# Side-chain replacements in a nanobody directed at a STAS domain protein

The starting design was a 115-residue nanobody whose three binding loops (CDRs) lay across helices and adjoining loops of a STAS domain-containing protein from Pseudoalteromonas.

Target sequence: MKFKAHGLWRVHIENTTIYVALKGGFNREGVIDFQSDIIKRVMSEPTPCDSAVLNLSEFEMGTPDSLEATKEYFEGVKQRGYKWVDYIGVNPIAQYNLKQLWQGAKTEICFYPDEQAYIDAKPEHIKPLTELSQIRFEHPH

Starting nanobody: QLQLVESGGGLVQAGGSMRLSCAASRNTLFNYMGWHRQAPGKQRELVAKIMEDYTYYADSVKGRFTISRDNTKNTVYLQMNSLKVEDTAVYYCAAYVASEGRDYWGQGTQVTVSS

Predicted starting complex, target first:
């Protein structure tokens, strides 16, 4: 049975880094749509992506089936071999879960409490995060 | 340590078809694999790329070229139909390995389309 997909996001790619903000709760269909859209956008860029910045400050805990869908596809994500992924606004429970999902990968992951803390630490991301903030949250399909 | 070997190039008449192959020394399913080409006096340009089940085509070849893969042979293909003289170039297979931040390239294969 297929349910209506839930979840909103916005995406900006600059150089080899993808910047994503998630909003609301995701079900299984939403996770699948998100993964498909991210790959489609990355494939449309002239240069490959090898790093990511994920703002989860407006993200809500997903359904149990969205967690299962996330686990199913996460091995593919790990095998793509991102050099690093920076997370913004991830609560301690979610940080623990993400650390478990990333277990065994060579990808460097770091967590920052909010966007201000992030740009204070890494000011090179000010411009692309400003660009991201001007994009509307949506479910592109 | 990834090695890419192209084959299938040669001479073909305009309107004809040709299939290029790129054999990889290991599984590249999750890598960006693609074909680039360089015509005399021009810069190298992306023609098509594939990662998992997702494909991308340059506007100049869309509808005429098809990229595909056979994972049992670690091989990526470029099927080129309705060839034009403007398609004449050296075609290069390339892979991008994100964990290394680096491209791997084959040595290229010449495709010549005669009028």
């Amino acid at each position: 049975m297929k349910f209506k997909a839930h979840g909103l996001w916005r995406v900006h790619i600059e150089n080899t880094t993808i910047y994503v903000a998630l909003k609301g709760g995701f079900n299984r269909e939403g996770v699948i749509d998100f993964q498909s859209d991210i790959i489609k956008r990355v494939m449309s860029e002239p240069t490959p992506c090898d790093s990511a910045v994920l703002n989860l400050s407006e993200f809500e805990m997903g359904t149990p089936d969205s967690l299962e869908a996330t686990k199913e596809y996460f091995e593919g994500v790990k095998q793509r071999g991102y050099k690093w992924v920076d997370y913004i606004g991830v609560n301690p429970i979610a940080q623990y879960n993400l650390k478990q999902l990333w277990q065994g990968a060579k990808t460097e992951i770091c967590f920052y409490p909010d966007e201000q803390a992030y740009i204070d630490a890494k000011p090179e991301h000010i411009k692309p995060l400003t660009e991201l903030s001007q994009i509307r949250f949506e479910h592109p399909h | 340590q990834l090695q890419l070997v192209e084959s299938g190039g040669g001479l073909v008449q305009a309107g004809g078809s040709m299939r290029l192959s790129c054999a990889a020394s290991r599984n590249t399913l999750f890598n960006y694999m693609g074909w680039h080409r360089q015509a005399p006096g021009k810069q190298r340009e992306l023609v098509a790329k594939i990662m998992e089940d997702y494909t991308y085509y340059a506007d100049s070849v869309k509808g005429r070229f098809t990229i595909s893969r056979d994972n049992t042979k670690n091989t990526v293909y470029l099927q080129m139909n309705s060839l034009k003289v403007e398609d004449t170039a050296v075609y290069y297979c390339a892979a991008y390995v994100a964990s290394e931040g680096r491209d791997y390239w084959g040595q290229g294969t010449q495709v010549t389309v005669s009028s």

Residues are numbered sequentially along each chain, not by an antibody scheme. All structures and binding effects were computed rather than measured, and may be mistaken.

The binder's Tyr32, Lys49, Met51, Tyr54 and Tyr56 gathered around target Met43. Binder Phe30 and Glu52 met the helix bearing target Arg80, while Tyr96, Ala98 and Ser99 of CDR3 reached the target's loop residues Pro48, Asp50 and Gly81. This design was the first baseline, the best design so far, from which a variant was made and against which it was judged.

## Y96R/S99G

The Y96R/S99G form was predicted to grip the target less tightly. In CDR3, Tyr96 had rested on target Pro48 and hydrogen-bonded to Asp50, while Ser99 had made a backbone hydrogen bond with target Gly81. The variant could not be placed reliably. Losing the ring or loosening the loop with glycine could each have been responsible.

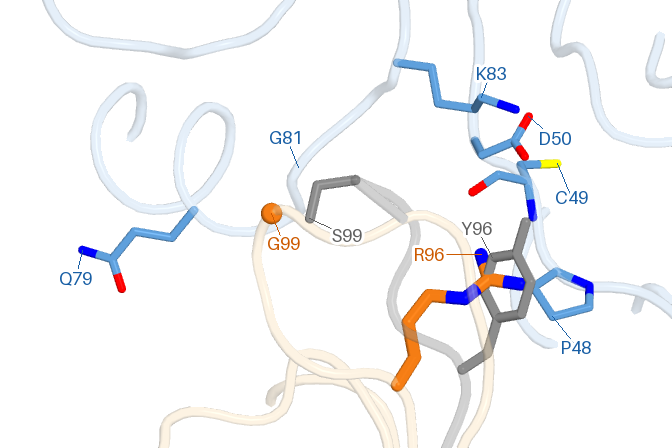
Y96R/S99G laid onto the baseline pose near target Pro48, Asp50 and Gly81, with old side chains gray, new ones orange and target residues blue. Throughout, dashed lines are the polar contacts of just the one model drawn; the text counts only contacts that most of the models share.

## E52D/Y56A

E52D/Y56A destabilized the modelled complex. In CDR2, Glu52 had formed a salt bridge with target Arg80, and Tyr56 had covered target Met43 and Ser44. Aspartate keeps the charge with less reach, and alanine removes the ring. Either loss may have mattered, but no dependable structure emerged.

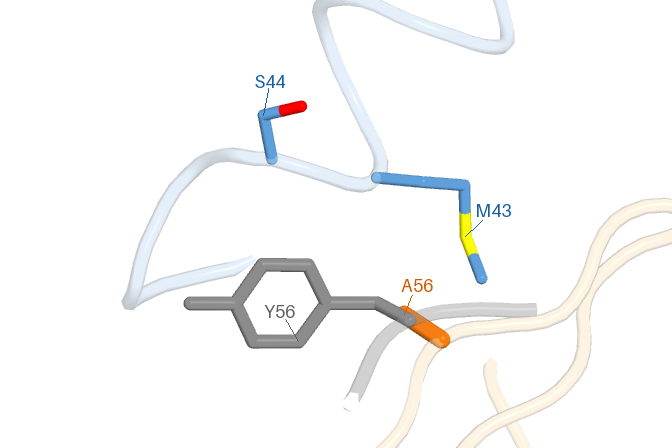
Y56A beside target Met43 and Ser44.

## Y96K

Y96K was predicted to weaken binding. A lysine might seem a natural partner for target Asp50, but it cost the binder the ring that lay on target Pro48, and the binding geometry became uncertain. A nearby opposite charge apparently did not compensate for that packing.

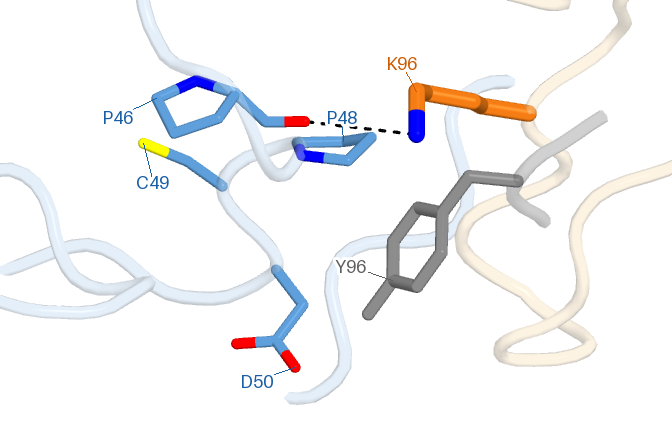
Y96K near target Pro48, Cys49 and Asp50.

## F30L

The computed verdict on F30L was an impaired binder. Phe30 in CDR1 had lain against target Gly76, Gln79 and Arg80. The new contacts could not be established, but leucine, although also hydrophobic, probably covered this stretch of helix less well than a flat ring.

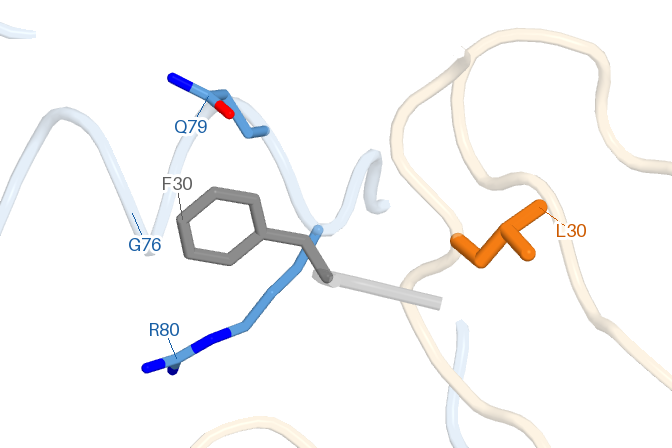
F30L laid onto the baseline pose beside target Gly76, Gln79 and Arg80.

## I50M/Y96N

The I50M/Y96N form was expected to grip far less tightly. Ile50 in CDR2 had only grazed target Met43, whereas binder Tyr96 had engaged target Pro48 and Asp50. No convincing arrangement was found. The result fitted a need for the ring at position 96, although methionine may also have disturbed CDR2.

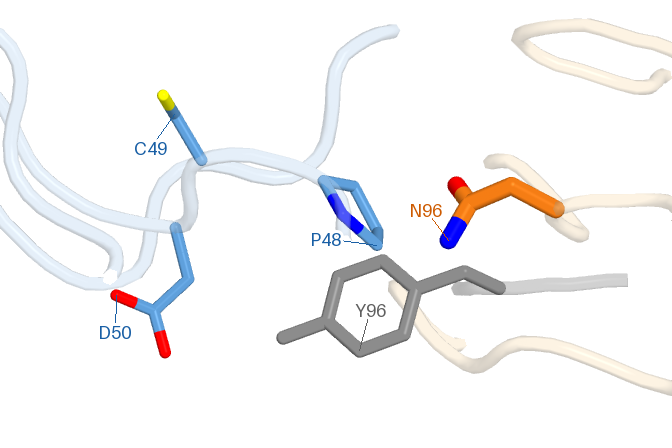
Y96N near target Pro48, Cys49 and Asp50.

## Y32E

Y32E greatly stabilized the predicted complex and was carried forward as the new baseline. Tyr32 in CDR1 had touched target Val42, Met43 and Pro48, whereas Glu32 kept only Met43 and Pro48. Elsewhere, binder Tyr54 gained contact with target Ser36, and binder Ala98 with target Tyr82. Binder Tyr96 now rested on target Pro48 without engaging Asp50.

Glutamate formed no salt bridge here. Its slimmer, flexible side chain may instead have let the neighbouring loops settle, packing through its methylene groups while its charged tip stayed in water.

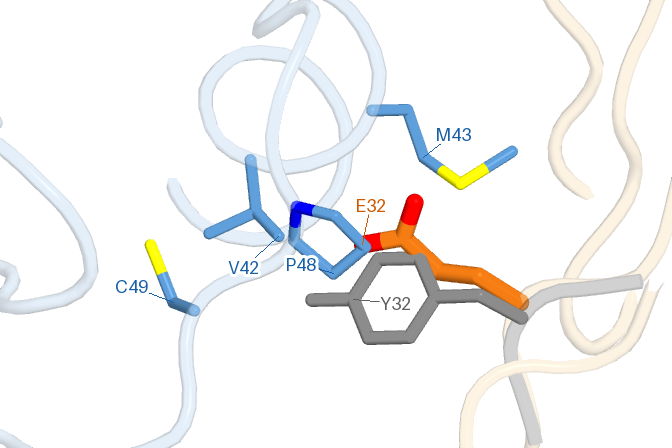
Y32E beside target Val42, Met43 and Pro48.

## M51F

M51F sharply weakened predicted binding. Met51 in CDR2 had nestled against target Met43, and with phenylalanine the nanobody had no well-defined position. Methionine can bend to fit a crowded space, which a broad, rigid ring probably could not do.

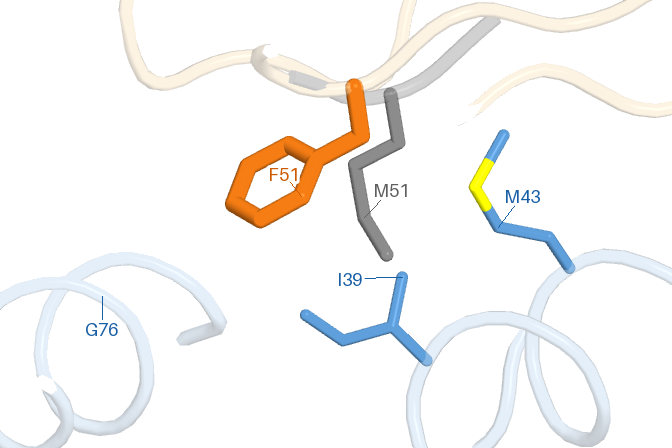
M51F among target Ile39, Met43 and Gly76.

## Y96T/A98R

Y96T/A98R was computed to be a severely impaired binder. In CDR3, Tyr96 had contacted target Pro48, and Ala98 had fitted against target Asp50 and Tyr82. Threonine may have left a gap, or arginine may have overfilled a space suited to alanine. Without a trustworthy structure, the cause remained open.

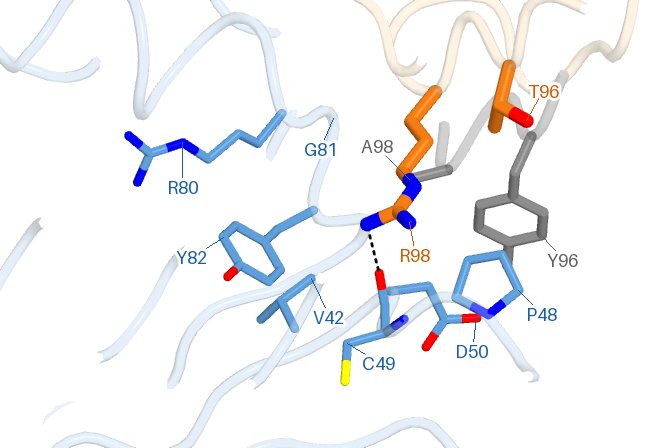
Y96T/A98R near target Pro48, Asp50 and Tyr82.

## E32I/E52Y

The E32I/E52Y form was predicted to hold the target much less tightly. Binder Glu32 had lain against target Met43 and Pro48, and binder Glu52 had paired with target Arg80. The variant's placement was unresolved. Isoleucine brings a branched, nonpolar shape and tyrosine cannot preserve a salt bridge, so both were plausible liabilities.

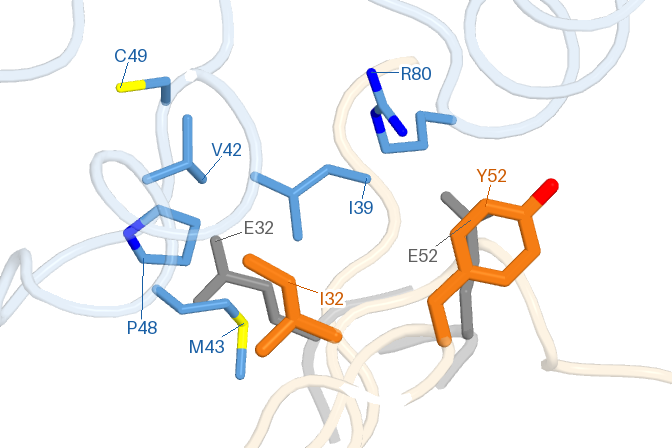
E32I/E52Y near target Met43, Pro48 and Arg80.

## E32Y/Y56F

The modelled outcome of E32Y/Y56F was a less stable complex. Restoring binder Tyr32 recovered contact with target Val42, but binder Ala98 lost target Tyr82. Phe56 in CDR2 covered target Met43 and Ser44 as tyrosine had. This agreed with the earlier preference for glutamate at position 32, though the effect of removing the hydroxyl at 56 was not separately established.

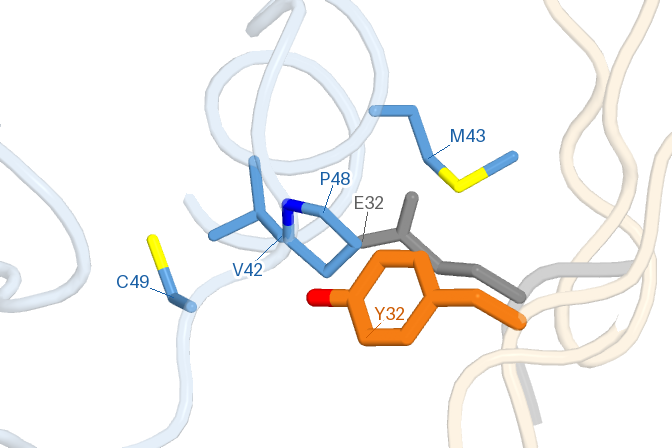
E32Y beside target Val42, Met43 and Pro48.

## G101R

G101R weakened computed binding. Gly101 in CDR3 had scarcely reached target Asp50 and Lys83, whereas arginine lay against both and formed a salt bridge with Asp50. These added contacts did not explain the result. Repulsion from target Lys83, or loss of glycine's backbone freedom, may have outweighed them.

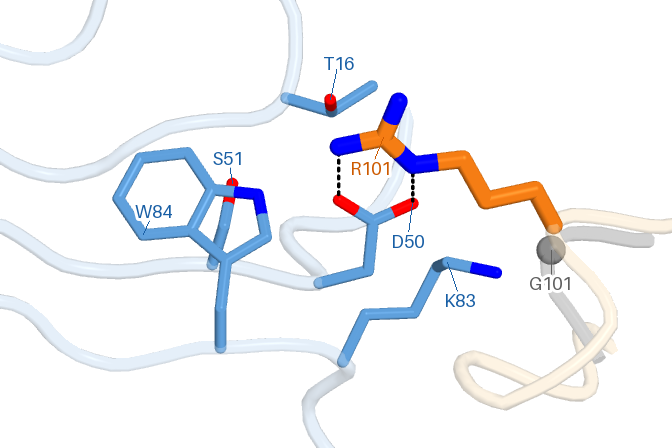
G101R near target Asp50, Lys83 and Trp84.

## Y54F/Y96F

The predicted verdict on Y54F/Y96F was a roughly equivalent binder, so the baseline was retained. Phe54 in CDR2 kept target Ser36 and Ile39 and added Lys40. Phe96 in CDR3 kept target Pro48 and added Asp50. Both hydroxyl groups seemed dispensable when the rings remained, although opposing effects could have cancelled.

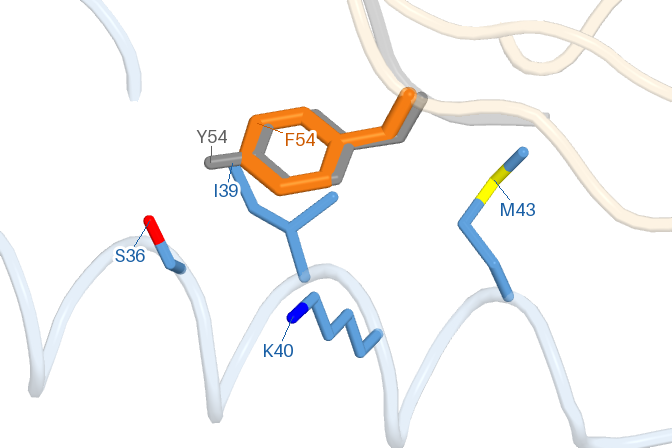
Y54F beside target Ser36, Ile39, Lys40 and Met43.

## E32W/K49R

The E32W/K49R form was expected to grip far less tightly. Binder Trp32 reached target Val42 as well as Met43 and Pro48. In CDR2, Arg49 kept lysine's hydrogen bonds to the backbone of target Met43 and Glu45, added another to Pro46, and touched Pro48.

Elsewhere, however, binder Phe30, Tyr54 and Ala98 lost target Gly76, Ser36 and Tyr82, respectively. Extra bulk near the centre may have lifted the surrounding loops away.

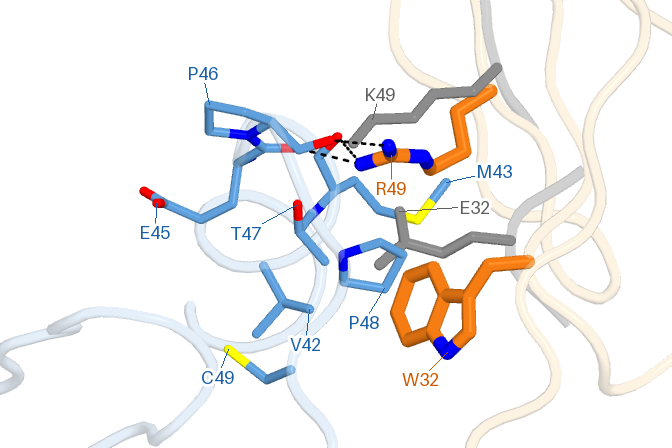
E32W/K49R near target Val42, Met43, Glu45, Pro46 and Pro48.

## Y54F/S99M

Y54F/S99M stabilized the modelled complex, and both replacements joined Y32E in the baseline. Binder Phe54 again added target Lys40 to its contacts with Ser36 and Ile39. In CDR3, Met99 preserved serine's backbone hydrogen bond to target Gly81 and also lay against Gly81, Lys83 and Lys106.

Lysine has a long hydrocarbon stem, which may have suited both nonpolar replacements. The neutral Y54F/Y96F result hinted at a contribution from Met99, but neither replacement was tried alone.

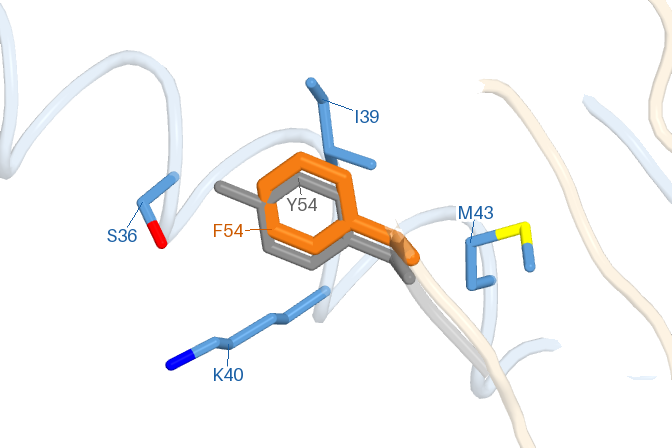
Y54F with target Ser36, Ile39, Lys40 and Met43.

## Y96F/E100M

Y96F/E100M was predicted to weaken binding greatly. In CDR3, Tyr96 had rested on target Pro48, and Glu100 had only brushed target Lys83. No reliable complex was obtained, and those contacts did not explain so large a loss. Because Phe96 had been tolerated in another pairing, lost attraction between binder Glu100 and target Lys83 was a possible but unproven cause.

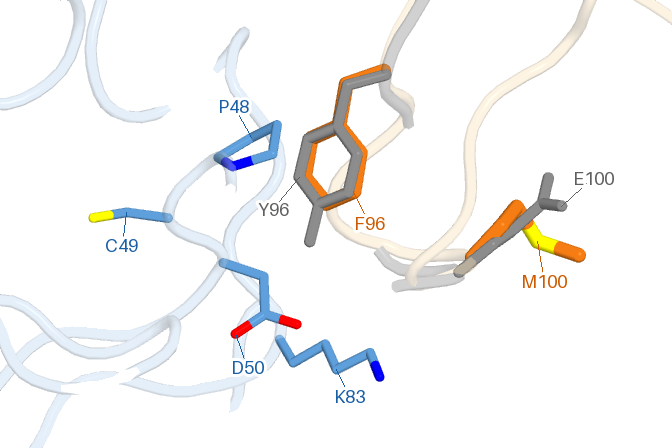
Y96F/E100M near target Pro48, Asp50 and Lys83.

## F54Y/Y96R

The computed verdict on F54Y/Y96R was a greatly impaired binder. Binder Phe54 had covered target Ser36, Ile39 and Lys40, and binder Tyr96 had covered target Pro48. As with every nonaromatic residue tried at position 96, the nanobody's placement became uncertain. Restoring the hydroxyl at 54 may also have carried a cost.

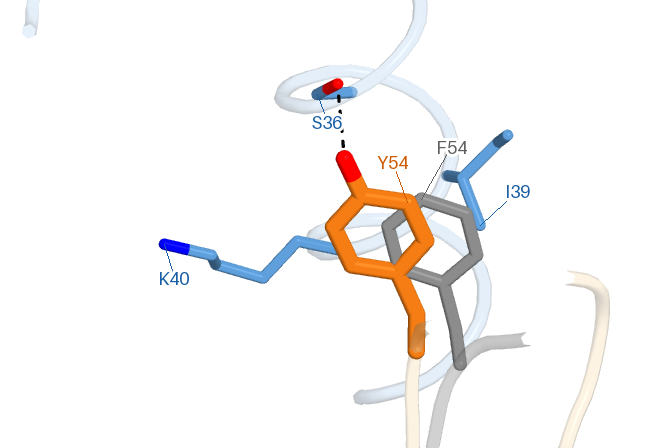
F54Y beside target Ser36, Ile39 and Lys40.

## E32R

The E32R form was predicted to grip less tightly. Arginine in CDR1 preserved glutamate's contacts with target Met43 and Pro48, but binder Tyr56 lost its hold on Met43. The flexible stem apparently still fitted, while the larger tip or reversed charge may have unsettled its neighbours.

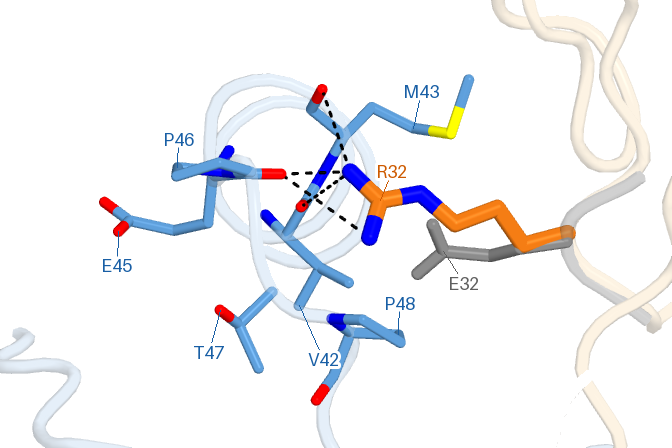
E32R near target Met43, Glu45 and Pro48.

## E32V

E32V strongly destabilized the predicted complex. Whereas binder Glu32 had lain against target Met43 and Pro48, valine only skimmed Pro48, and binder Phe54 lost target Lys40. Being smaller than tyrosine was evidently not enough, and the position seemed to need reach and perhaps a polar tip.

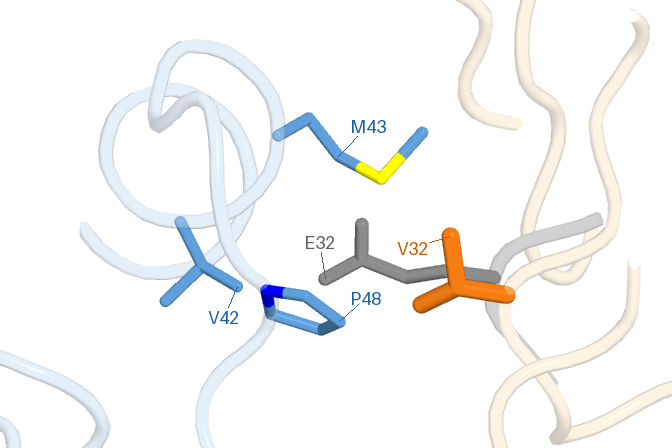
E32V beside target Val42, Met43 and Pro48.

## Y32E/Y54F/S99M

The best design overall carried Y32E/Y54F/S99M. It was predicted to bind far better than the starting nanobody, and its interface was modelled with confidence.

Final nanobody: QLQLVESGGGLVQAGGSMRLSCAASRNTLFNEMGWHRQAPGKQRELVAKIMEDFTYYADSVKGRFTISRDNTKNTVYLQMNSLKVEDTAVYYCAAYVAMEGRDYWGQGTQVTVSS

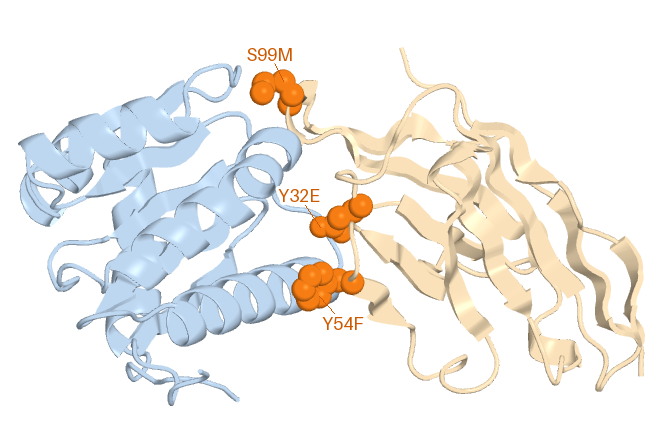
The whole final complex, with the target pale blue, the binder pale orange and the Y32E/Y54F/S99M side chains as orange spheres.

The predictions favored a binder that surrounded target Met43 without crowding it. Glutamate at binder position 32 gave the clearest gain, alongside a flexible Met51, a Lys49 bonded to the target backbone, and aromatic rings at 54 and 56. At the helix bearing target Arg80, they favored keeping the binder's Phe30 ring and Glu52 salt bridge. In CDR3, the preferred combination was an aromatic residue at 96 against target Pro48, a small Ala98, and Met99 along target Lys83 and Lys106, with binder Glu100 and Gly101 left in place.

The predictions argued against aromatic, beta-branched or positively charged residues at binder position 32, phenylalanine at 51, and loss of the ring at 30 or 96. They also disfavored new positive charges near target Asp50, even when a salt bridge formed.